Fitting a helical minibinder to a YCII-related domain

How can a binder grip a surface with so few large side chains to hold? The target, a YCII-related domain-containing protein from Pseudomonadota, presents a site rich in glycine and alanine, with a tryptophan, a proline and other nonpolar groups set among polar ones. The binder is a helical protein of 79 residues.

Target sequence: MQFMLILNETADDFARRNDPAQAGDYWGGWTAFIGAMAQAGIIVKGDGLQGPHAATTLRIRDGRRMVEDGPFADTKEQLGGYFVIDVGDLDAALDWAAKAPSAVTASVEVRPVLPPMPAPGQ

Starting binder: SKAERKLKKTNRKMSKATKKGRKLIKRIKELEGGGKASGANKKEAKKLKKKAKDVEEEVADLSDAMLFIIMNLLDPALQ

Backbone model:
Amino acid sequence: MQFMLILNETADDFARRNDPAQAGDYWGGWTAFIGAMAQAGIIVKGDGLQGPHAATTLRIRDGRRMVEDGPFADTKEQLGGYFVIDVGDLDAALDWAAKAPSAVTASVEVRPVLPPMPAPGQ
Amino acid sequence: SKAERKLKKTNRKMSKATKKGRKLIKRIKELEGGGKASGANKKEAKKLKKKAKDVEEEVADLSDAMLFIIMNLLDPALQ
């Protein structure tokens, strides 16, 4: 089964990425987590994202294009990245999510991916 | 894999840089701490602040490299 791990981070988490005293611990934790998943062979795909300062939000309302700097919502936790993993069930996905550094400092949302569509002619 | 080896190598560089950064920050605080600092202490602190700025730039470059390596590791076309 495929699950998306939606990795939320706080403003402090994003600041740690470049902090001259803390960046080693920050990237060390993510390196360990990614390495463990790669060794288990469960990674389908994923990406790290820039912080919310680099976000742009688009809406169409009554045929009008509305563009705002920043993320969809101004919240304490913001999207920092994601993985899609292939594991046996939700309990396995949650066990992996618990190992992510952002599970401790912020949160990891675990959401099942839609089942694959049948190939045409099946 | 090549990307996994590069990730580990870059993480070791990051760990070394931040260890140096912590030592510089601690030493600067010692030179400026305890009230009135001597002219020699102020001169040395300024020199160390230049080195700390170099470490900040190295950490920023390594952070960008970590994001780039992670993007390549997770790209389905490269798996």

All structures and effects on binding here are computed from a model of the interface, and none is measured. Each candidate carries mutations in the binder, and is made from and compared with the best design so far.

1. Are R22W and L74P likely to strengthen binding? Binder Arg22 hydrogen-bonds to the backbone of target Ala21, and Leu74, in a loop, rests on target Ile43, Gly46 and Phe83. Result: No, predicted binding is far weaker, and both are dropped. No reliable bound arrangement emerges. Losing the hydrogen bond or stiffening the loop with proline could be responsible.

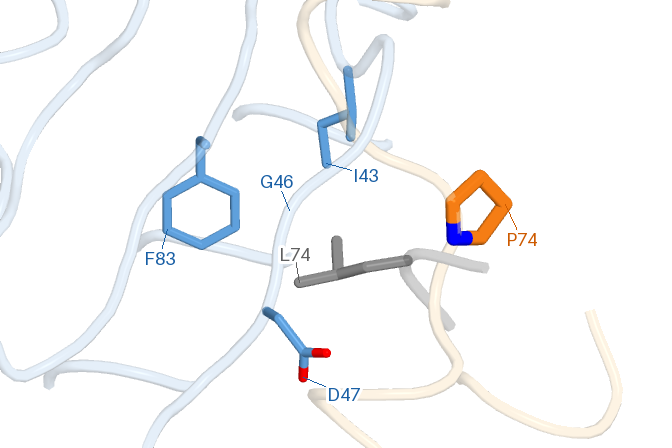
L74P overlaid on the earlier pose near target Ile43, Gly46, Asp47 and Phe83, with the old side chain gray, the new one orange and target residues blue. Each close-up shows one of several predicted models, with close polar atoms joined by dashes; some don't hold up in repeat predictions, and the text doesn't count them.

2. Would L7I and V55L hurt binding? Binder Leu7, in the first helix, contacts target Thr31, while Val55, in the second, grazes target Pro20. Result: Yes, the pair is predicted to hurt and is set aside. Both swaps preserve nonpolar character, suggesting a problem of shape, but the binder's placement is too uncertain to tell.

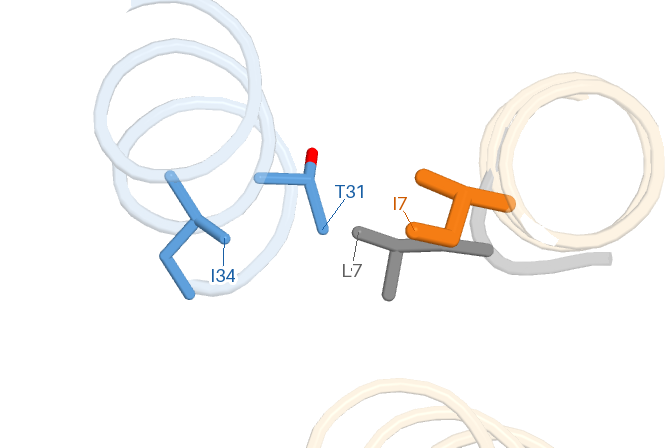
L7I beside target Thr31 and Ile34.

3. Is it true that R22F makes a poorer binder? It removes the arginine that bonds to target Ala21. Result: Yes, predicted binding is weaker, so Arg22 stays. The complex is not modelled reliably, but phenylalanine's ring cannot donate that hydrogen bond and may be ill suited to a polar position.

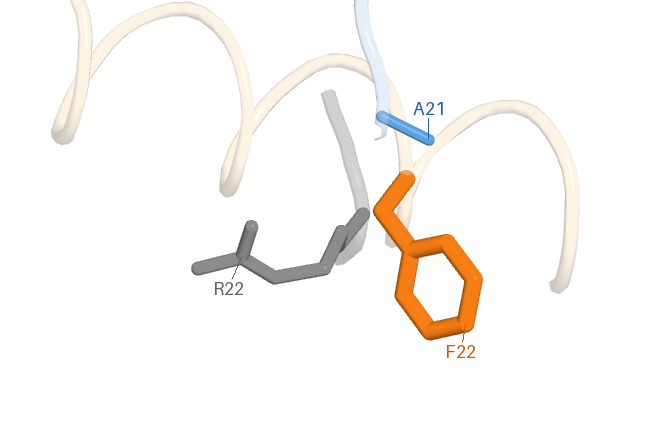
R22F beside target Ala21.

4. What happens to binding with E4L? Binder Glu4, early in the first helix, only brushes target Ala38. Result: Predicted binding improves, and E4L is carried forward. Leu4 settles against target Gly35. Glycine leaves an open patch on the target helix, which leucine probably covers more comfortably than a charged group does.

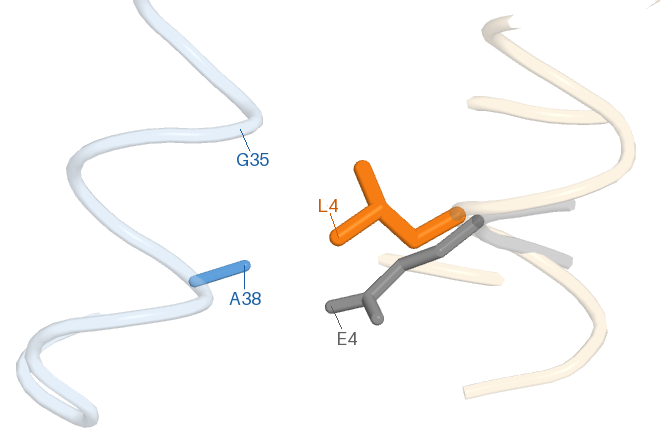
E4L beside target Gly35 and Ala38.

5. Are T18L and V59Q likely to strengthen binding? Binder Thr18 nestles among target Pro20, Ala21, Ala23 and Gly24, and Val59 meets target Asn18. Result: No, binding is predicted to weaken greatly, and neither is kept. The model finds no dependable fit. Both replacements are longer and may crowd this close approach.

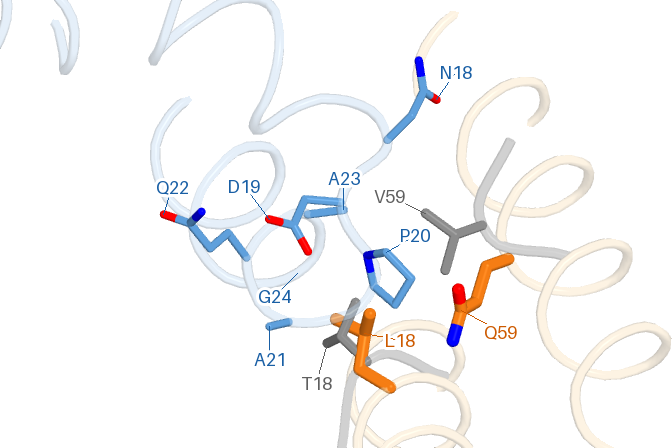
T18L and V59Q along target Asn18 through Gly24.

6. Would N11T and M66V hurt binding? Binder Asn11 hydrogen-bonds to the backbone of target Gly28 and touches Thr31, while binder Met66 lies against target Trp27. Result: Yes, a large loss is predicted, and both are dropped. Contact with target Thr31 and Trp27 survives, but the hydrogen bond goes. Binder Thr18 loses target Ala23 and Gly24, though binder Met14 picks up the latter. The shorter, beta-branched residues may seat the helices less well.

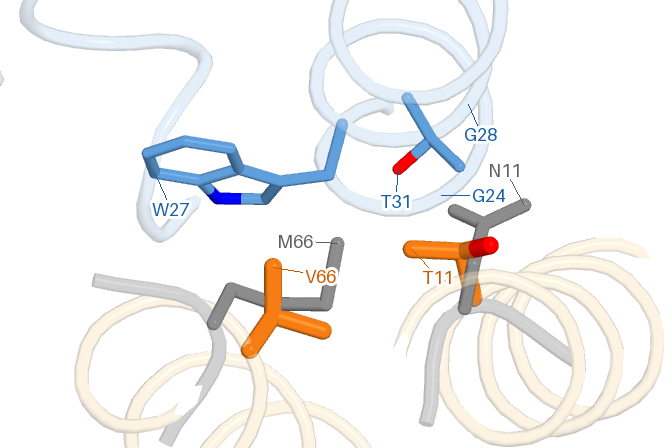
N11T and M66V near target Gly24, Trp27, Gly28 and Thr31.

7. Is it true that V59I binds more poorly? Binder Val59, in the second helix, contacts target Asn18. Result: Yes, computed binding is weaker, so valine stays. Ile59 reaches target Pro20 as well as Asn18, but binder Thr18 loses target Pro20 and Ala23. One extra carbon may be enough to push the neighboring helix away.

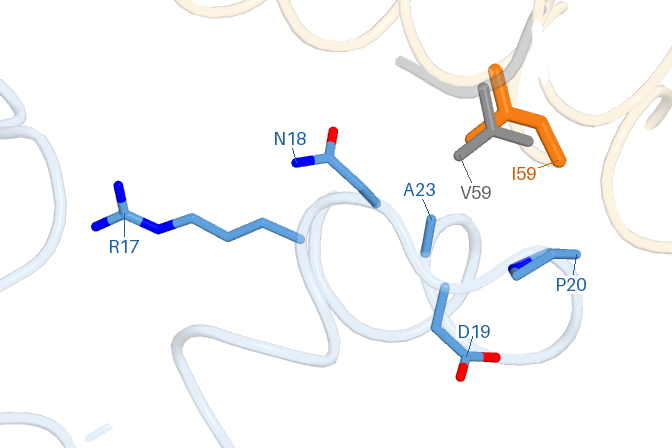
V59I near target Arg17, Asn18, Pro20 and Ala23.

8. What happens with A60E and M66R? Binder Ala60 skims target Asn18, and Met66 covers target Trp27. Result: Predicted binding gets much weaker, and the pair is discarded. No trustworthy complex is obtained. Either new charge could be costly to bury, particularly where it replaces nonpolar packing against tryptophan.

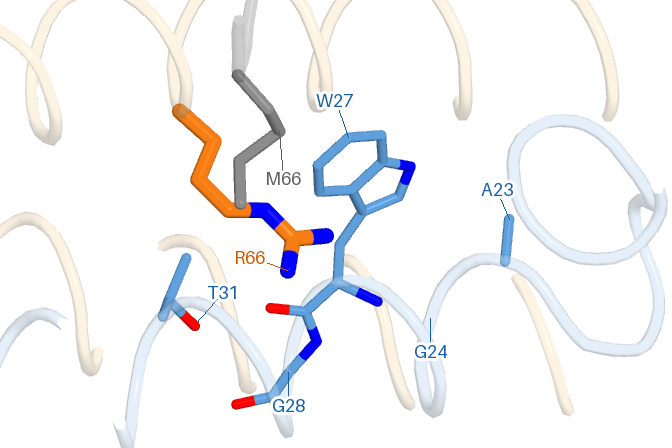
M66R near target Gly24, Trp27 and Thr31.

9. Are E56A and M71S likely to strengthen binding? In the binder's second helix, Glu56 hardly reaches target Pro20, and Met71 makes only glancing contact with target Asp47. Result: Yes, a large gain is predicted, and both are carried forward. Ala56 sits against target Pro20, and Ser71 hydrogen-bonds to target Asp47. Binder Leu74 trades target Gly46 and Phe83 for Val44. A methyl group suits proline's ring and a hydroxyl suits a carboxylate, so either mutation could contribute.

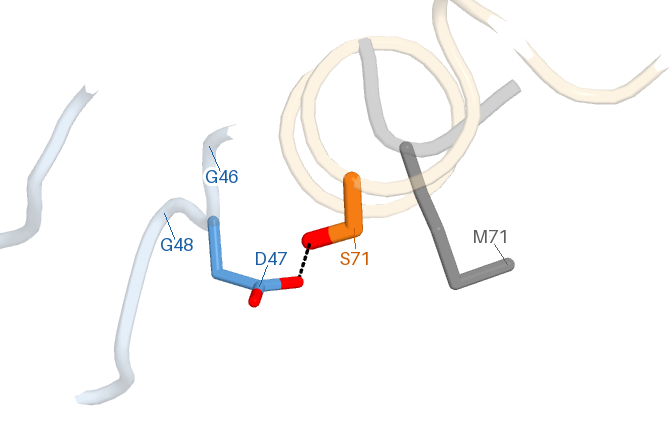
M71S beside target Gly46, Asp47 and Gly48.

10. Would K8Y and A52L hurt binding? Binder Lys8 grazes target Thr31, and Ala52 has no consistent target contact. Result: No, they are predicted to help, and both join the best design so far. Tyr8 lies on target Thr31 and hydrogen-bonds to target Gln39, while Leu52 reaches target Pro20. Binder Leu4 shifts from target Gly35 to Ala38. Extending the interface at two edges plausibly explains the shared gain.

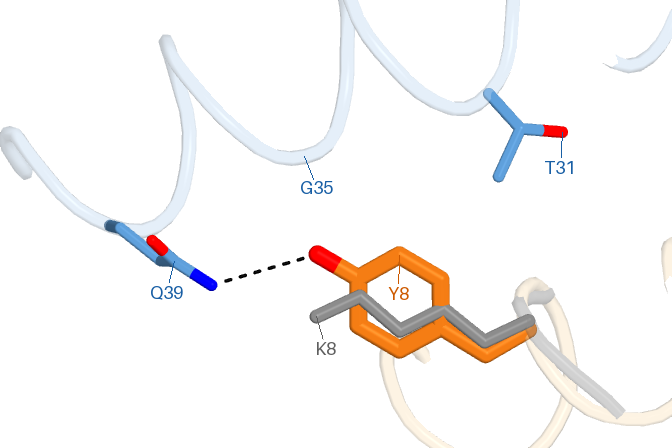
K8Y near target Thr31, Gly35 and Gln39.

11. Is it true that M14F weakens binding? Binder Met14, in the first helix, touches target Ala23 and Trp27. Result: Yes, modelled binding declines, so methionine stays. Phe14 keeps both partners, but binder Ser63 loses its hydrogen bond and packing with target Trp27, and binder Leu74 changes contacts. The rigid ring may disturb a fit that flexible methionine allows.

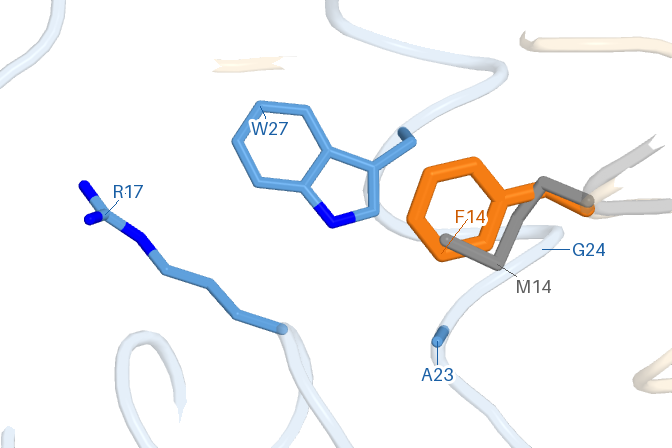
M14F near target Arg17, Ala23, Gly24 and Trp27.

12. What happens with L7A and Y8M? Binder Leu7 contacts target Thr31 and Ile34, and Tyr8 engages target Thr31 and Gln39. Result: Predicted binding gets weaker, and neither is kept. Both new residues scarcely reach target Thr31, and the hydrogen bond to Gln39 disappears. Thinner coverage of this target helix is the likely cause.

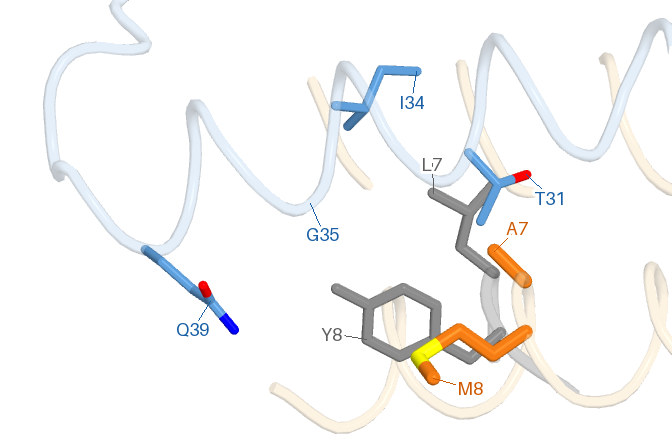
L7A and Y8M near target Thr31, Ile34, Gly35 and Gln39.

13. Are N11L and R22K likely to strengthen binding? Binder Asn11 and Arg22 hydrogen-bond to the target backbone at Gly28 and Ala21, respectively. Result: No, the predicted effect is about neutral, and they are not adopted. Leu11 lies against target Trp27, Gly28 and Thr31. Lys22 still touches target Ala21 and forms a salt bridge with target Asp25. These contacts may offset the lost backbone bonds.

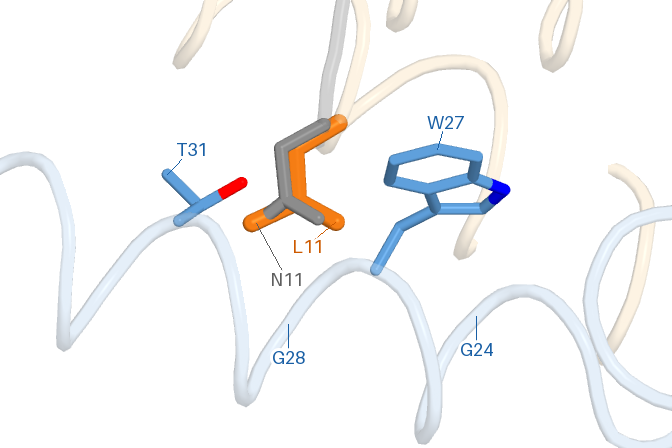
N11L near target Gly24, Trp27, Gly28 and Thr31.

14. Would A17M hurt binding? Binder Ala17, in the first helix, just brushes target Pro20. Result: No, little effect is predicted, and alanine stays. Methionine makes the same marginal contact, suggesting that its added length points away from the target.

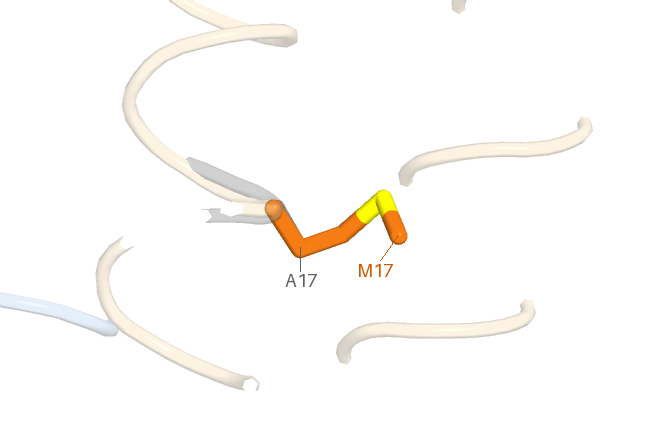
A17M, with no target residue close enough to be drawn.

15. Is it true that A56W and S71N make a poorer binder? Binder Ala56 rests on target Pro20, and Ser71 hydrogen-bonds to target Asp47. Result: Yes, predicted binding is far poorer, and both are dropped. The binder cannot be placed with confidence. Tryptophan may be too bulky beside the proline, or asparagine may fail to reproduce serine's bonding geometry.

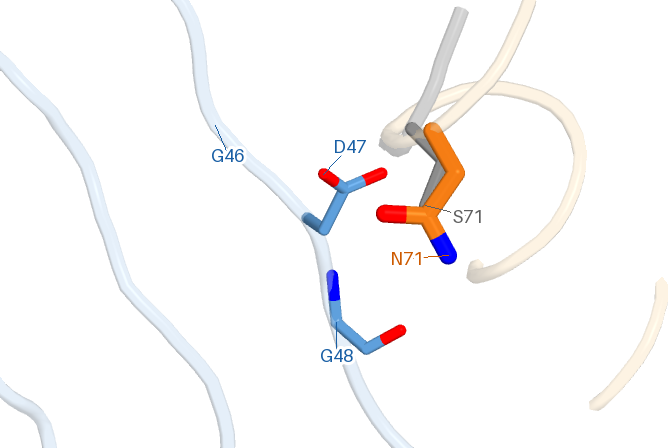
S71N overlaid on the earlier pose beside target Gly46, Asp47 and Gly48.

16. What happens with N11Y and M14T? Binder Asn11 meets target Gly28 and Thr31, and Met14 meets target Ala23 and Trp27. Result: Predicted binding is roughly unchanged, and the pair is not adopted. Tyr11 lacks the backbone hydrogen bond but covers target Trp27, Gly28 and Thr31, while Thr14 keeps only target Ala23. Tyrosine may supply the tryptophan contact that threonine gives up.

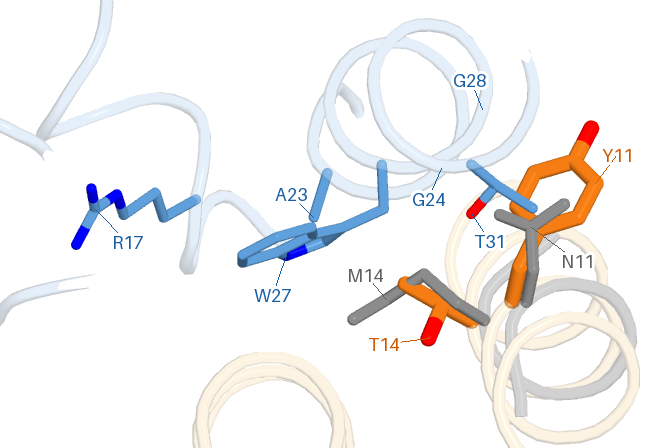
N11Y and M14T near target Ala23, Trp27, Gly28 and Thr31.

The best design overall is candidate 10, which carries E4L, K8Y, A52L, E56A and M71S. It is predicted to bind far better than the start, and its interface is modelled with confidence.

Final binder: SKALRKLYKTNRKMSKATKKGRKLIKRIKELEGGGKASGANKKEAKKLKKKLKDVAEEVADLSDAMLFIISNLLDPALQ

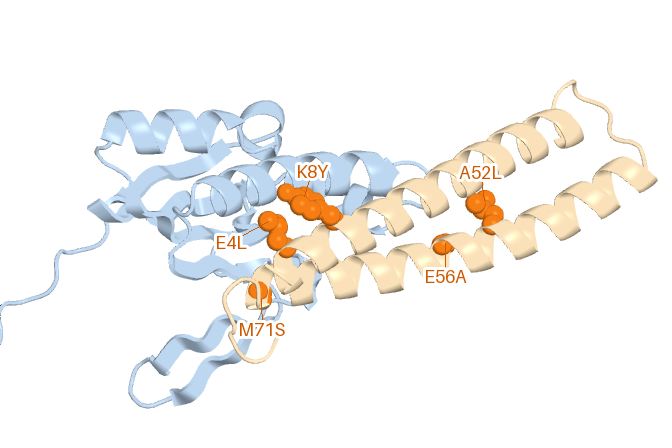
The whole final complex, with the target pale blue, the binder pale orange and side chains that differ from the start as orange spheres.

The predictions favor a nonpolar center, with binder Met14, Met66, Leu67 and Ile70 around target Trp27. Small hydroxyl groups flank it: binder Ser63 hydrogen-bonds to target Trp27, Asn18 and the Arg17 backbone, and binder Ser71 to target Asp47. Around target Pro20, they favor compact binder residues (Thr18, Ala56 and Val59), with Leu52 reaching in from the edge. Binder Leu4, Leu7 and Tyr8 cover the target helix from Thr31 to Gln39, and binder Leu74 covers target Ile43 and Val44. Binder position 22 appears to prefer a long, positive side chain, while position 11 accepts leucine or tyrosine in the pairs tried.

The predictions disfavor phenylalanine at binder positions 14 and 22, and extra bulk at 59. With less certainty, because the mutations come in pairs, they also argue against larger residues at 18, 56 and 71, charge at 60 or 66, shortening 7, 8 or 66, and proline at 74.